The antibody Fv covered a patch of helix, strand and loop on a ParB N-terminal domain-containing protein from Vibrio parahaemolyticus, where exposed tyrosines and backbone groups lay among acidic and basic side chains. All structures and binding outcomes here were predicted, with no affinity measurements behind them.

Target: MMKHYTLEQIDPRQLVLDERFQSRQTQLIGNKADRAASINSRQRQLKNILTSIENGNGIREPIEAYEIYGELYVVSGFHRTEACHVFLKDNPSKVLSVPVKVYRGYTEAEAYLDSLTKNIEHRTRYSLRSV

Starting Fv: VH: DVQLQESGPSLVKPSQTLSLTCSVTGDLFPVVRLSWIRKFPGNRLEYMGYVYNGDVTFYNPSLKSRISITRDTSKNQYYLDLNSVTTEDTATYYCANGALIYWGQGTLVTVSA VL: DIVLTQSPATLSVTPGNSVSLSCRASQSISNKLHWYQQKSHESPRLLIKYASTLESGIPSRFRGRGRGTRFRLSINSVETEDFGMYFCQQSIRMPRTFGGGTKLEIK

Modelled complex:
């Protein structure tokens, strides 16, 4: 069943990063070398996103979030959201507005299940492109 | 259900630090982000800022870096510190969740010599 | 900051009559406008979220409308418990900002 969303321009300060909506597979990265490589990749991705924001290019691919108890919980686009938070912390007077697919009227459990699905689909697409 | 309650002194002298506590009980899930709001005499409301996850903050620039919002997760308590207060900081102070749905009862703080 | 201008400042009404309150934003805020009621010695109470969505437990006599820069709160057949202050609040930009309020009082 296709879930309904609205595409909205959101101040990234309104977006919540919560570990409960992060991929379980991220938590299962096992050995020290794989964890270190994953951390380095996230740091490079964050730097690239920050550079794009600093140059005024913004965020192109929409972040995805569920509204639960009035808070917007990110289920896709954690690094893009993190980059926005870092930028705004360093530039508190700046205004930033990012595209977000906002899902309303769903439960915490539905948001969690969707977060697992989106992470799996993202990794599959990356693998196919590499082949 | 979630319940929020502000506590702290009701009288603070100019130039001192105003320090308040917000205690959170019940279901903590709706309070992923804790906000402070104040209401001045004359019914003007001002959003002061939030703390998220204990270490990520937003502070209203109008407070000119006088504000600090912190969290003690072991006690489910949140703290507001406002430095160098003047009589213009006299207000009723509220804590609320990030979406401003759940509010404490508010506490009046008077700044007077 | 986004300025929210509420009008009128005071609205006197006889219970049973209907009223309408205005909130205007200094720039477009889409539907990110929320309405609160605050009675004497109480904390603010959310009535309407996202311009038109009634919060759970709020009587259906409350209705919100608007988008962009112009918003209205209507109360159909005002009851005695409805007297107090009404505030609009925007959430599209940090810091969140509030209107100056409308006092609803008995005529």
């Amino acid at each position: 069943m296709m879930k309904h969303y609205t595409l909205e321009q959101i101040d990234p300060r309104q977006l919540v990063l919560d570990e409960r909506f992060q991929s379980r597979q991220t938590q299962l990265i096992g050995n020290k070398a794989d964890r270190a490589a994953s951390i380095n990749s996230r740091q490079r991705q964050l730097k690239n996103i920050l550079t794009s924001i600093e140059n005024g290019n913004g965020i192109r691919e929409p972040i995805e979030a569920y509204e639960i108890y009035g808070e917007l919980y990110v289920v896709s686009g954690f690094h893009r959201t993190e980059a926005c938070h870092v930028f705004l912390k360093d530039n508190p007077s700046k205004v930033l507005s990012v595209p977000v697919k906002v899902y309303r009227g769903y439960t915490e459990a539905e948001a969690y299940l969707d977060s697992l699905t989106k992470n799996i689909e993202h990794r599959t697409r990356y693998s196919l492109r590499s082949v | 259900d979630v319940q929020l309650q502000e506590s702290g002194p009701s009288l603070v002298k100019p130039s001192q630090t105003l320090s308040l506590t917000c205690s959170v009980t019940g279901d903590l899930f709706p309070v992923v982000r804790l906000s402070w709001i104040r209401k001045f005499p004359g019914n003007r409301l001002e959003y002061m800022g939030y703390v998220y996850n204990g270490d990520v903050t937003f502070y209203n620039p109008s407070l000119k870096s006088r504000i600090s919002i912190t969290r003690d997760t072991s006690k489910n308590q949140y703290y507001l510190d406002l430095n160098s207060v003047t009589t213009e900081d006299t207000a009723t102070y509220y804590c609320a969740n990030g979406a401003l749905i759940y509010w404490g009862q508010g506490t009046l703080v008077t700044v007077s010599a | 900051d986004i300025v929210l201008t509420q009008s009128p400042a005071t609205l006197s009404v006889t219970p049973g009559n209907s009223v309408s309150l205005s909130c205007r934003a200094s720039q477009s805020i889409s539907n990110k406008l929320h309405w609160y009621q605050q009675k004497s010695h109480e904390s603010p109470r959310l009535l309407i979220k996202y311009a038109s969505t009634l919060e759970s437990g709020i009587p259906s006599r409350f209705r919100g409308r608007g988008r962009g820069t112009r918003f209205r709160l209507s109360i159909n057949s005002v009851e005695t418990e409805d007297f107090g202050m009404y505030f609009c609040q925007q959430s599209i930009r940090m810091p969140r900002t509030f209107g100056g309020g409308t006092k609803l009082e008995i005529k």

Numbering runs sequentially along each chain. Binder residues carry VH or VL, and unprefixed residues belong to the target. Each mutant was compared with the template, the best design up to that point.

## Mutant 1

In complex with the target, VH F29->L, VH I101->A and VL K32->I were predicted to reduce affinity. VH F29 had nestled among R20, I68, Y69, Y73 and E108, VH I101 had touched Y69, and VL K32 had paired with E8. The mutant could not be placed reliably, but the lost bulk and charge may both have mattered.

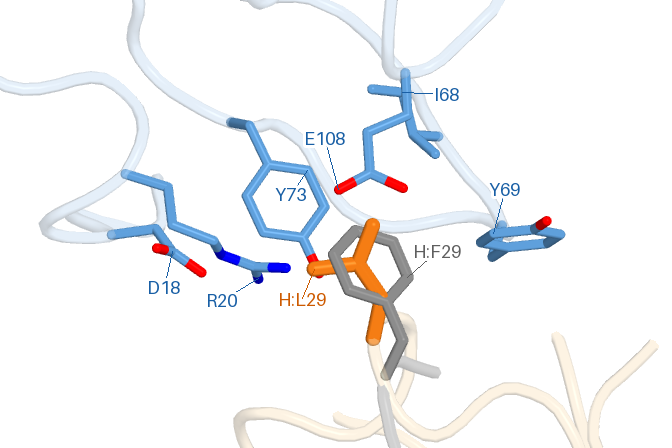
VH F29->L near R20, Y69 and Y73, with the old side chain gray, the new one orange and target residues blue. These views use one predicted model apiece and draw its polar contacts as dashes; a bond that most other predictions lack is treated as absent in the text.

## Mutant 2

VH F29->P, VH A99->I and VL S91->R were expected to weaken binding. No dependable pose emerged. Proline offered little of the old ring's surface, and the larger side chains may have crowded the backbone hydrogen bonds from VH A99 to E71 and VL S91 to Q14.

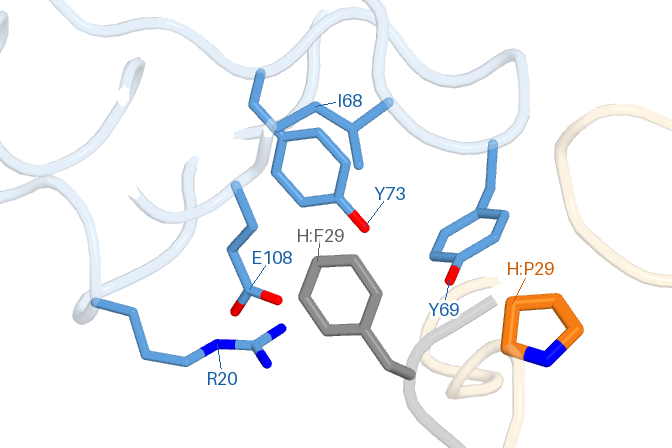
VH F29->P laid onto the template pose, near R20, Y69 and Y73.

## Mutant 3

The mutant with VH L28->S and VH I101->F looked about even with the template in the predictions. The serine grazed Y69, where leucine had made no lasting contact, and the phenylalanine lay on G70 instead of Y69. VH N97 gained a hydrogen bond to the Y69 backbone while VL Y50 lost one to E67, so gains and losses perhaps cancelled.

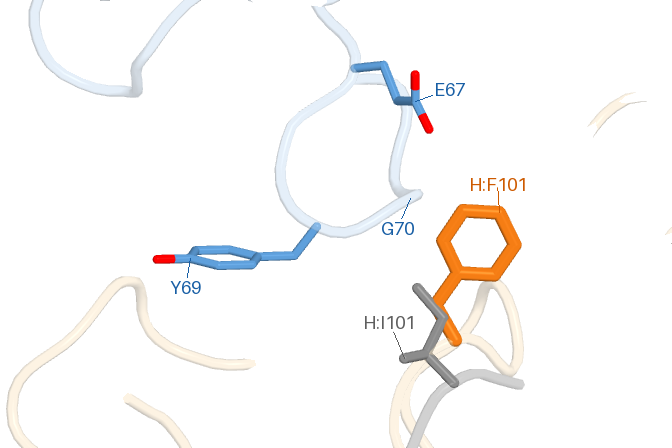
VH I101->F near E67, Y69 and G70.

## Mutant 4

VH L28->S, VH F58->Y and VH I101->F were computed to enhance affinity, and this mutant became the template. VH F101 now covered both Y69 and G70; glycine, lacking a side chain, lets a ring approach the backbone. Only VH F58->Y distinguished this mutant from the previous one, yet the tyrosine made no steady contact where phenylalanine had met R13. Its apparent benefit may have been indirect.

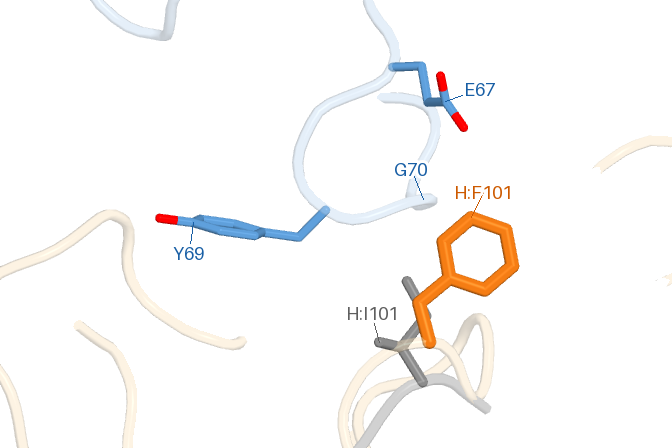
VH I101->F beside E67, Y69 and G70.

## Mutant 5

VH R33->Y, VH F101->Y and VH Y102->H were predicted to weaken binding greatly. VH R33 had hydrogen-bonded to the R13 backbone and formed a salt bridge with E71, while the other residues had rested against Y69. Without a trustworthy pose, no single replacement could be blamed.

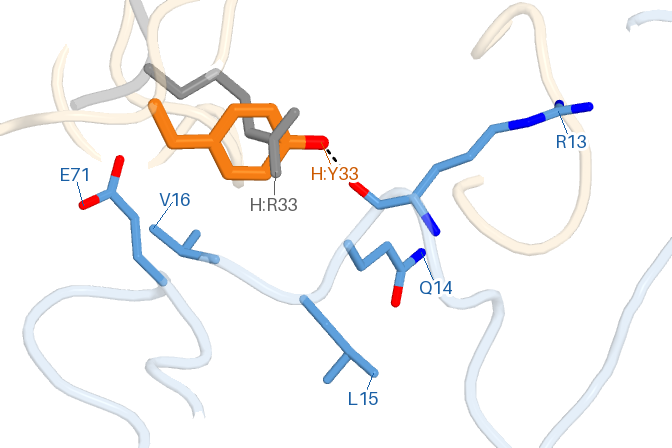
VH R33->Y near R13, V16 and E71.

## Mutant 6

The mutant with VH V32->N and VH R33->Q looked like a large step backward in the predictions. It exchanged a valine lying on V16 and Y73, and the arginine paired with E71, for neutral amides. Their contacts could not be modelled with confidence.

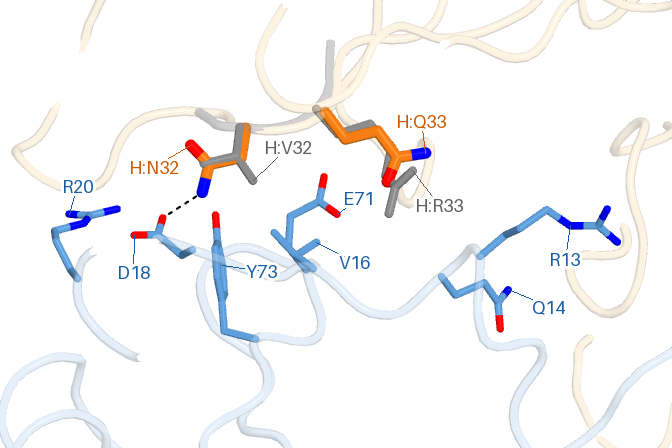
VH V32->N and VH R33->Q near R13, V16, E71 and Y73.

## Mutant 7

VH S28->P with VH R33->A sharply reduced predicted affinity, and the pose was uncertain. The serine had only brushed Y69 and E108, but proline could have constrained its loop. Alanine had no side-chain donor to offer the R13 backbone.

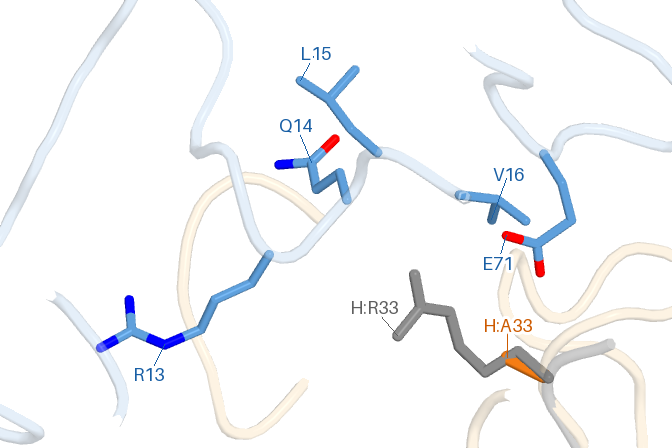
VH R33->A laid onto the template pose, near R13 and E71.

## Mutant 8

VH F29->P and VL Y50->A were expected to weaken binding. Proline kept only Y69 from the pocket the phenylalanine had filled, and alanine no longer reached E67 or R104. New contacts elsewhere, including a hydrogen bond from VH Y52 to the D18 backbone, apparently did not make up for the missing rings.

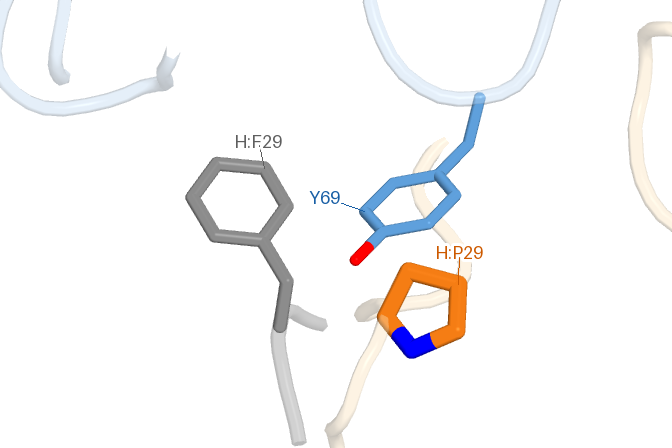
VH F29->P near Y69, with the template laid onto the mutant pose.

## Mutant 9

The mutant with VH R33->S and VH Y52->K looked like a major setback in the models. Serine was probably too short to reach the R13 backbone, and lysine replaced a tyrosine that had touched V16 and H85 and hydrogen-bonded to the L17 backbone. No reliable structure supported a firmer explanation.

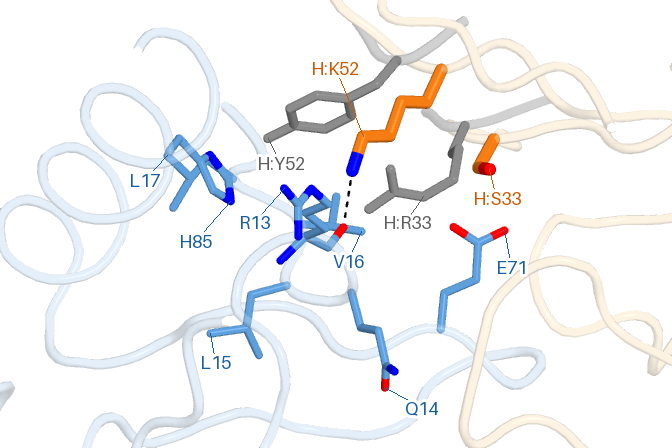
VH R33->S and VH Y52->K near R13, L17, E71 and H85.

## Mutant 10

VH P30->A and VH R33->Q greatly enhanced predicted affinity, giving a new template. Glutamine gave up the E71 salt bridge but kept the hydrogen bond to the R13 backbone and settled against V16. Alanine touched Y69 where proline had touched R20, and VH D27 gained a hydrogen bond to Y69. Since the same glutamine had been part of mutant 6, context evidently mattered; removing proline may have let the loop adjust.

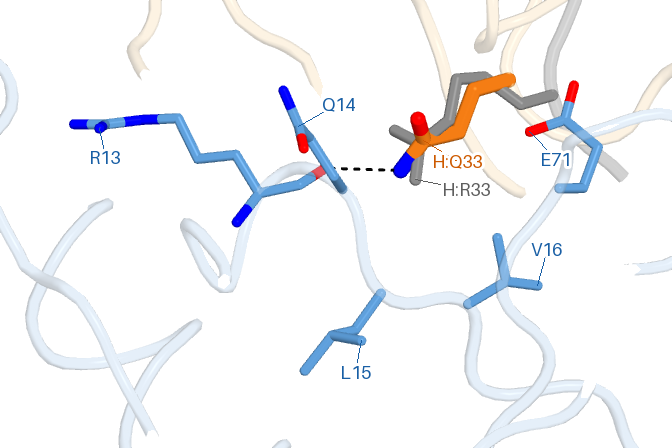
VH R33->Q beside R13, V16 and E71.

## Mutant 11

VH D27->Q, VH Y102->F and VL S91->E were expected to weaken binding markedly. VH Q27 still hydrogen-bonded to Y69 but no longer packed against it, and the other replacements kept their contacts with Y69 and Q14. Elsewhere, VH Q33 left V16 and VL Y50 lost its hydrogen bond to E67. The added carboxylate may have suited the nearby acidic surface poorly, but the contacts hardly explained so large a drop.

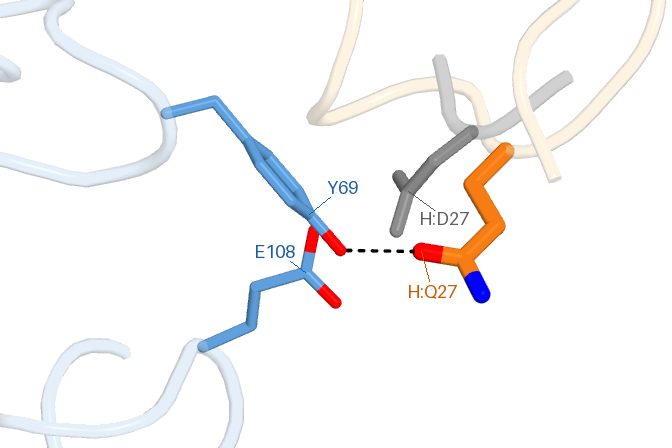
VH D27->Q near Y69 and E108.

## Mutant 12

The mutant with VH Q33->R, VH F101->I and VL I92->L looked like a long step backward in the predictions. Arginine restored the E71 salt bridge but left V16, and VH N97 lost a hydrogen bond to E71. VH I101 merely skimmed G70, where the ring had packed, while VL position 92 stayed marginal to D11. The ion pair evidently could not offset the rest.

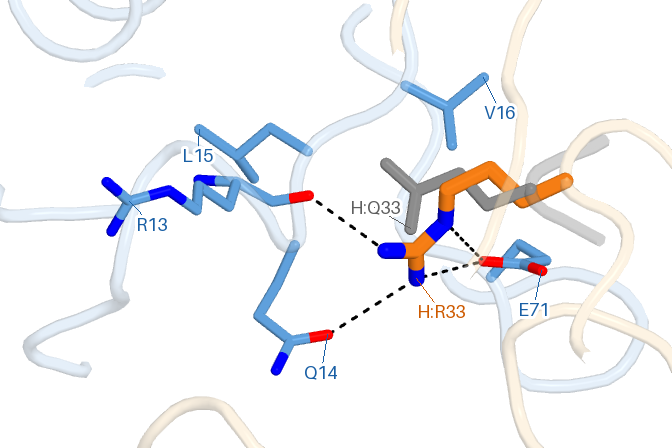
VH Q33->R near R13, Q14 and E71.

## Mutant 13

VH V32->N and VH Y52->D were computed to enhance affinity, and both passed into the template. Asparagine kept the valine's packing on V16 and Y73, adding a hydrogen bond to D18 and a backbone one to E71. Aspartate gave up the tyrosine's hold on V16 and L17, perhaps making room. The amide pair of mutant 6 was thus accommodated once VH A30 and VH D52 accompanied it.

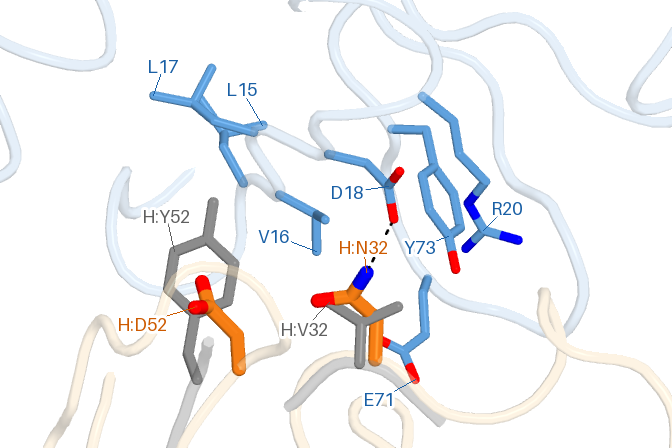
VH V32->N and VH Y52->D near V16, L17, D18 and E71.

## Mutant 14

VH A30->R, VH N32->I and VH Q33->R were predicted to weaken binding severely. VH R30 stayed on Y69, but isoleucine lost the hydrogen bonds to D18 and E71. VH R33 bonded to the R13 and L15 backbone without pairing with E71. VH D27 also left Y69 and VH S28 lost a backbone bond to R20, suggesting that the bulkier residues had disturbed the loop.

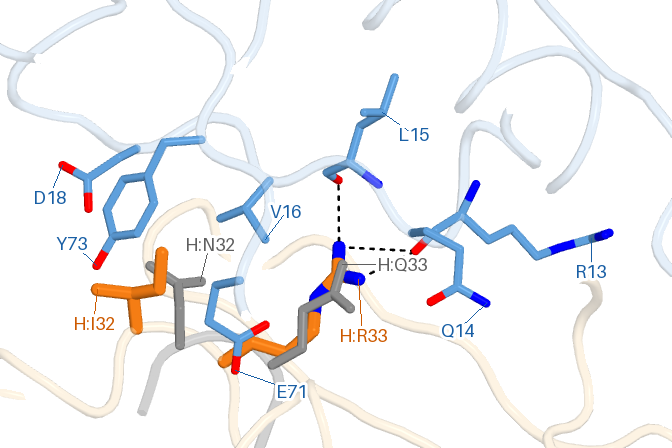
VH N32->I and VH Q33->R near R13, D18, E71 and Y73.

## Mutant 15

The mutant with VH S28->T, VH F29->M and VH G98->D looked much poorer in the predictions, and its pose was unresolved. The serine had hydrogen-bonded to R20, and the phenylalanine had filled its pocket. Aspartate replaced a glycine whose backbone bonded to E71, possibly bringing crowding and charge repulsion.

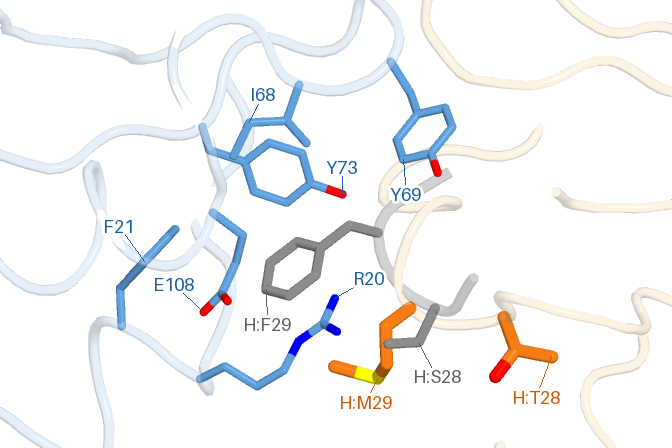
VH S28->T and VH F29->M laid onto the template pose, near R20, F21 and Y73.

## Mutant 16

VH F29->W, VH Y102->Q and VL R93->L strongly reduced predicted affinity. Tryptophan kept all the phenylalanine's partners, and leucine still touched V95, but glutamine scarcely reached Y69. That lost packing, or strain from the larger ring, may have contributed, though the contacts left the size of the loss unexplained.

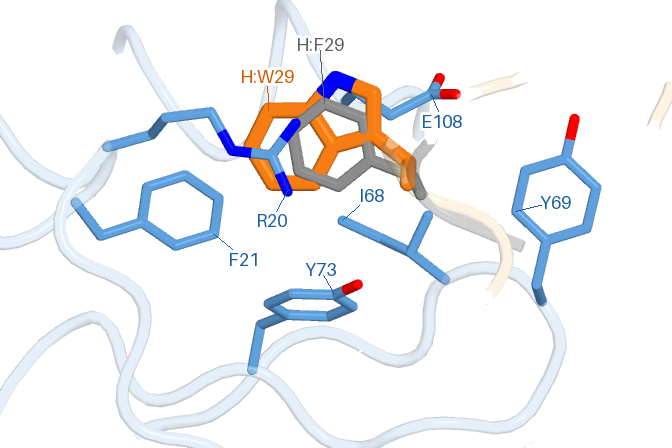
VH F29->W among R20, F21, Y69 and Y73.

## What the predictions favored

Mutant 13 was the best design overall, with a confidently modelled interface and far better predicted binding than the start. It carried VH L28->S, VH P30->A, VH V32->N, VH R33->Q, VH Y52->D, VH F58->Y and VH I101->F.

Final Fv: VH: DVQLQESGPSLVKPSQTLSLTCSVTGDSFAVNQLSWIRKFPGNRLEYMGYVDNGDVTYYNPSLKSRISITRDTSKNQYYLDLNSVTTEDTATYYCANGALFYWGQGTLVTVSA VL: DIVLTQSPATLSVTPGNSVSLSCRASQSISNKLHWYQQKSHESPRLLIKYASTLESGIPSRFRGRGRGTRFRLSINSVETEDFGMYFCQQSIRMPRTFGGGTKLEIK

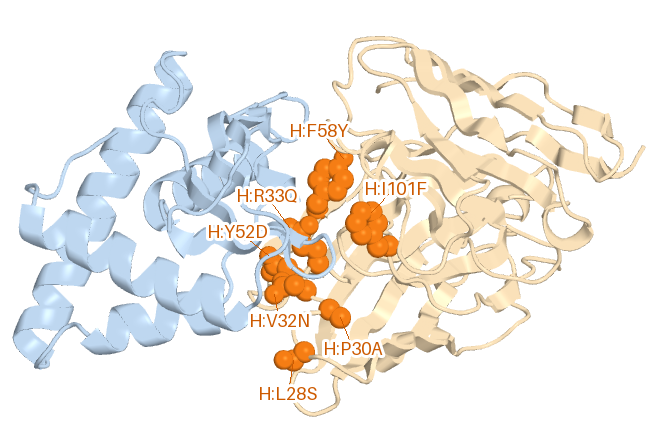
The final complex, with the target pale blue, the binder pale orange and side chains that differ from the start as orange spheres.

The predictions favored an interface built on the first VH binding loop. VH F29 filled the pocket formed by R20, F21, I68, Y69, Y73 and E108, with VH D27 and a small VH A30 against Y69 and VH S28 bonded to R20. Neutral amides at VH 32 and 33 combined packing on V16 with hydrogen bonds to D18, E71 and the R13 backbone, in the company of VH A30 and VH D52. Aromatic rings were preferred at VH 101 and 102, over G70 and Y69, and at VL 50, against E67 and R104. Tyrosine suited VH 58, finally resting on R13, and VL K32 supplied a salt bridge to E8.

The predictions argued against replacing VH F29, shrinking those rings, putting large or charged side chains at VH 98, VH 99 or VL 91, and restoring arginine at VH 33 for its salt bridge. Because these replacements all came in groups, each warning remained an inference.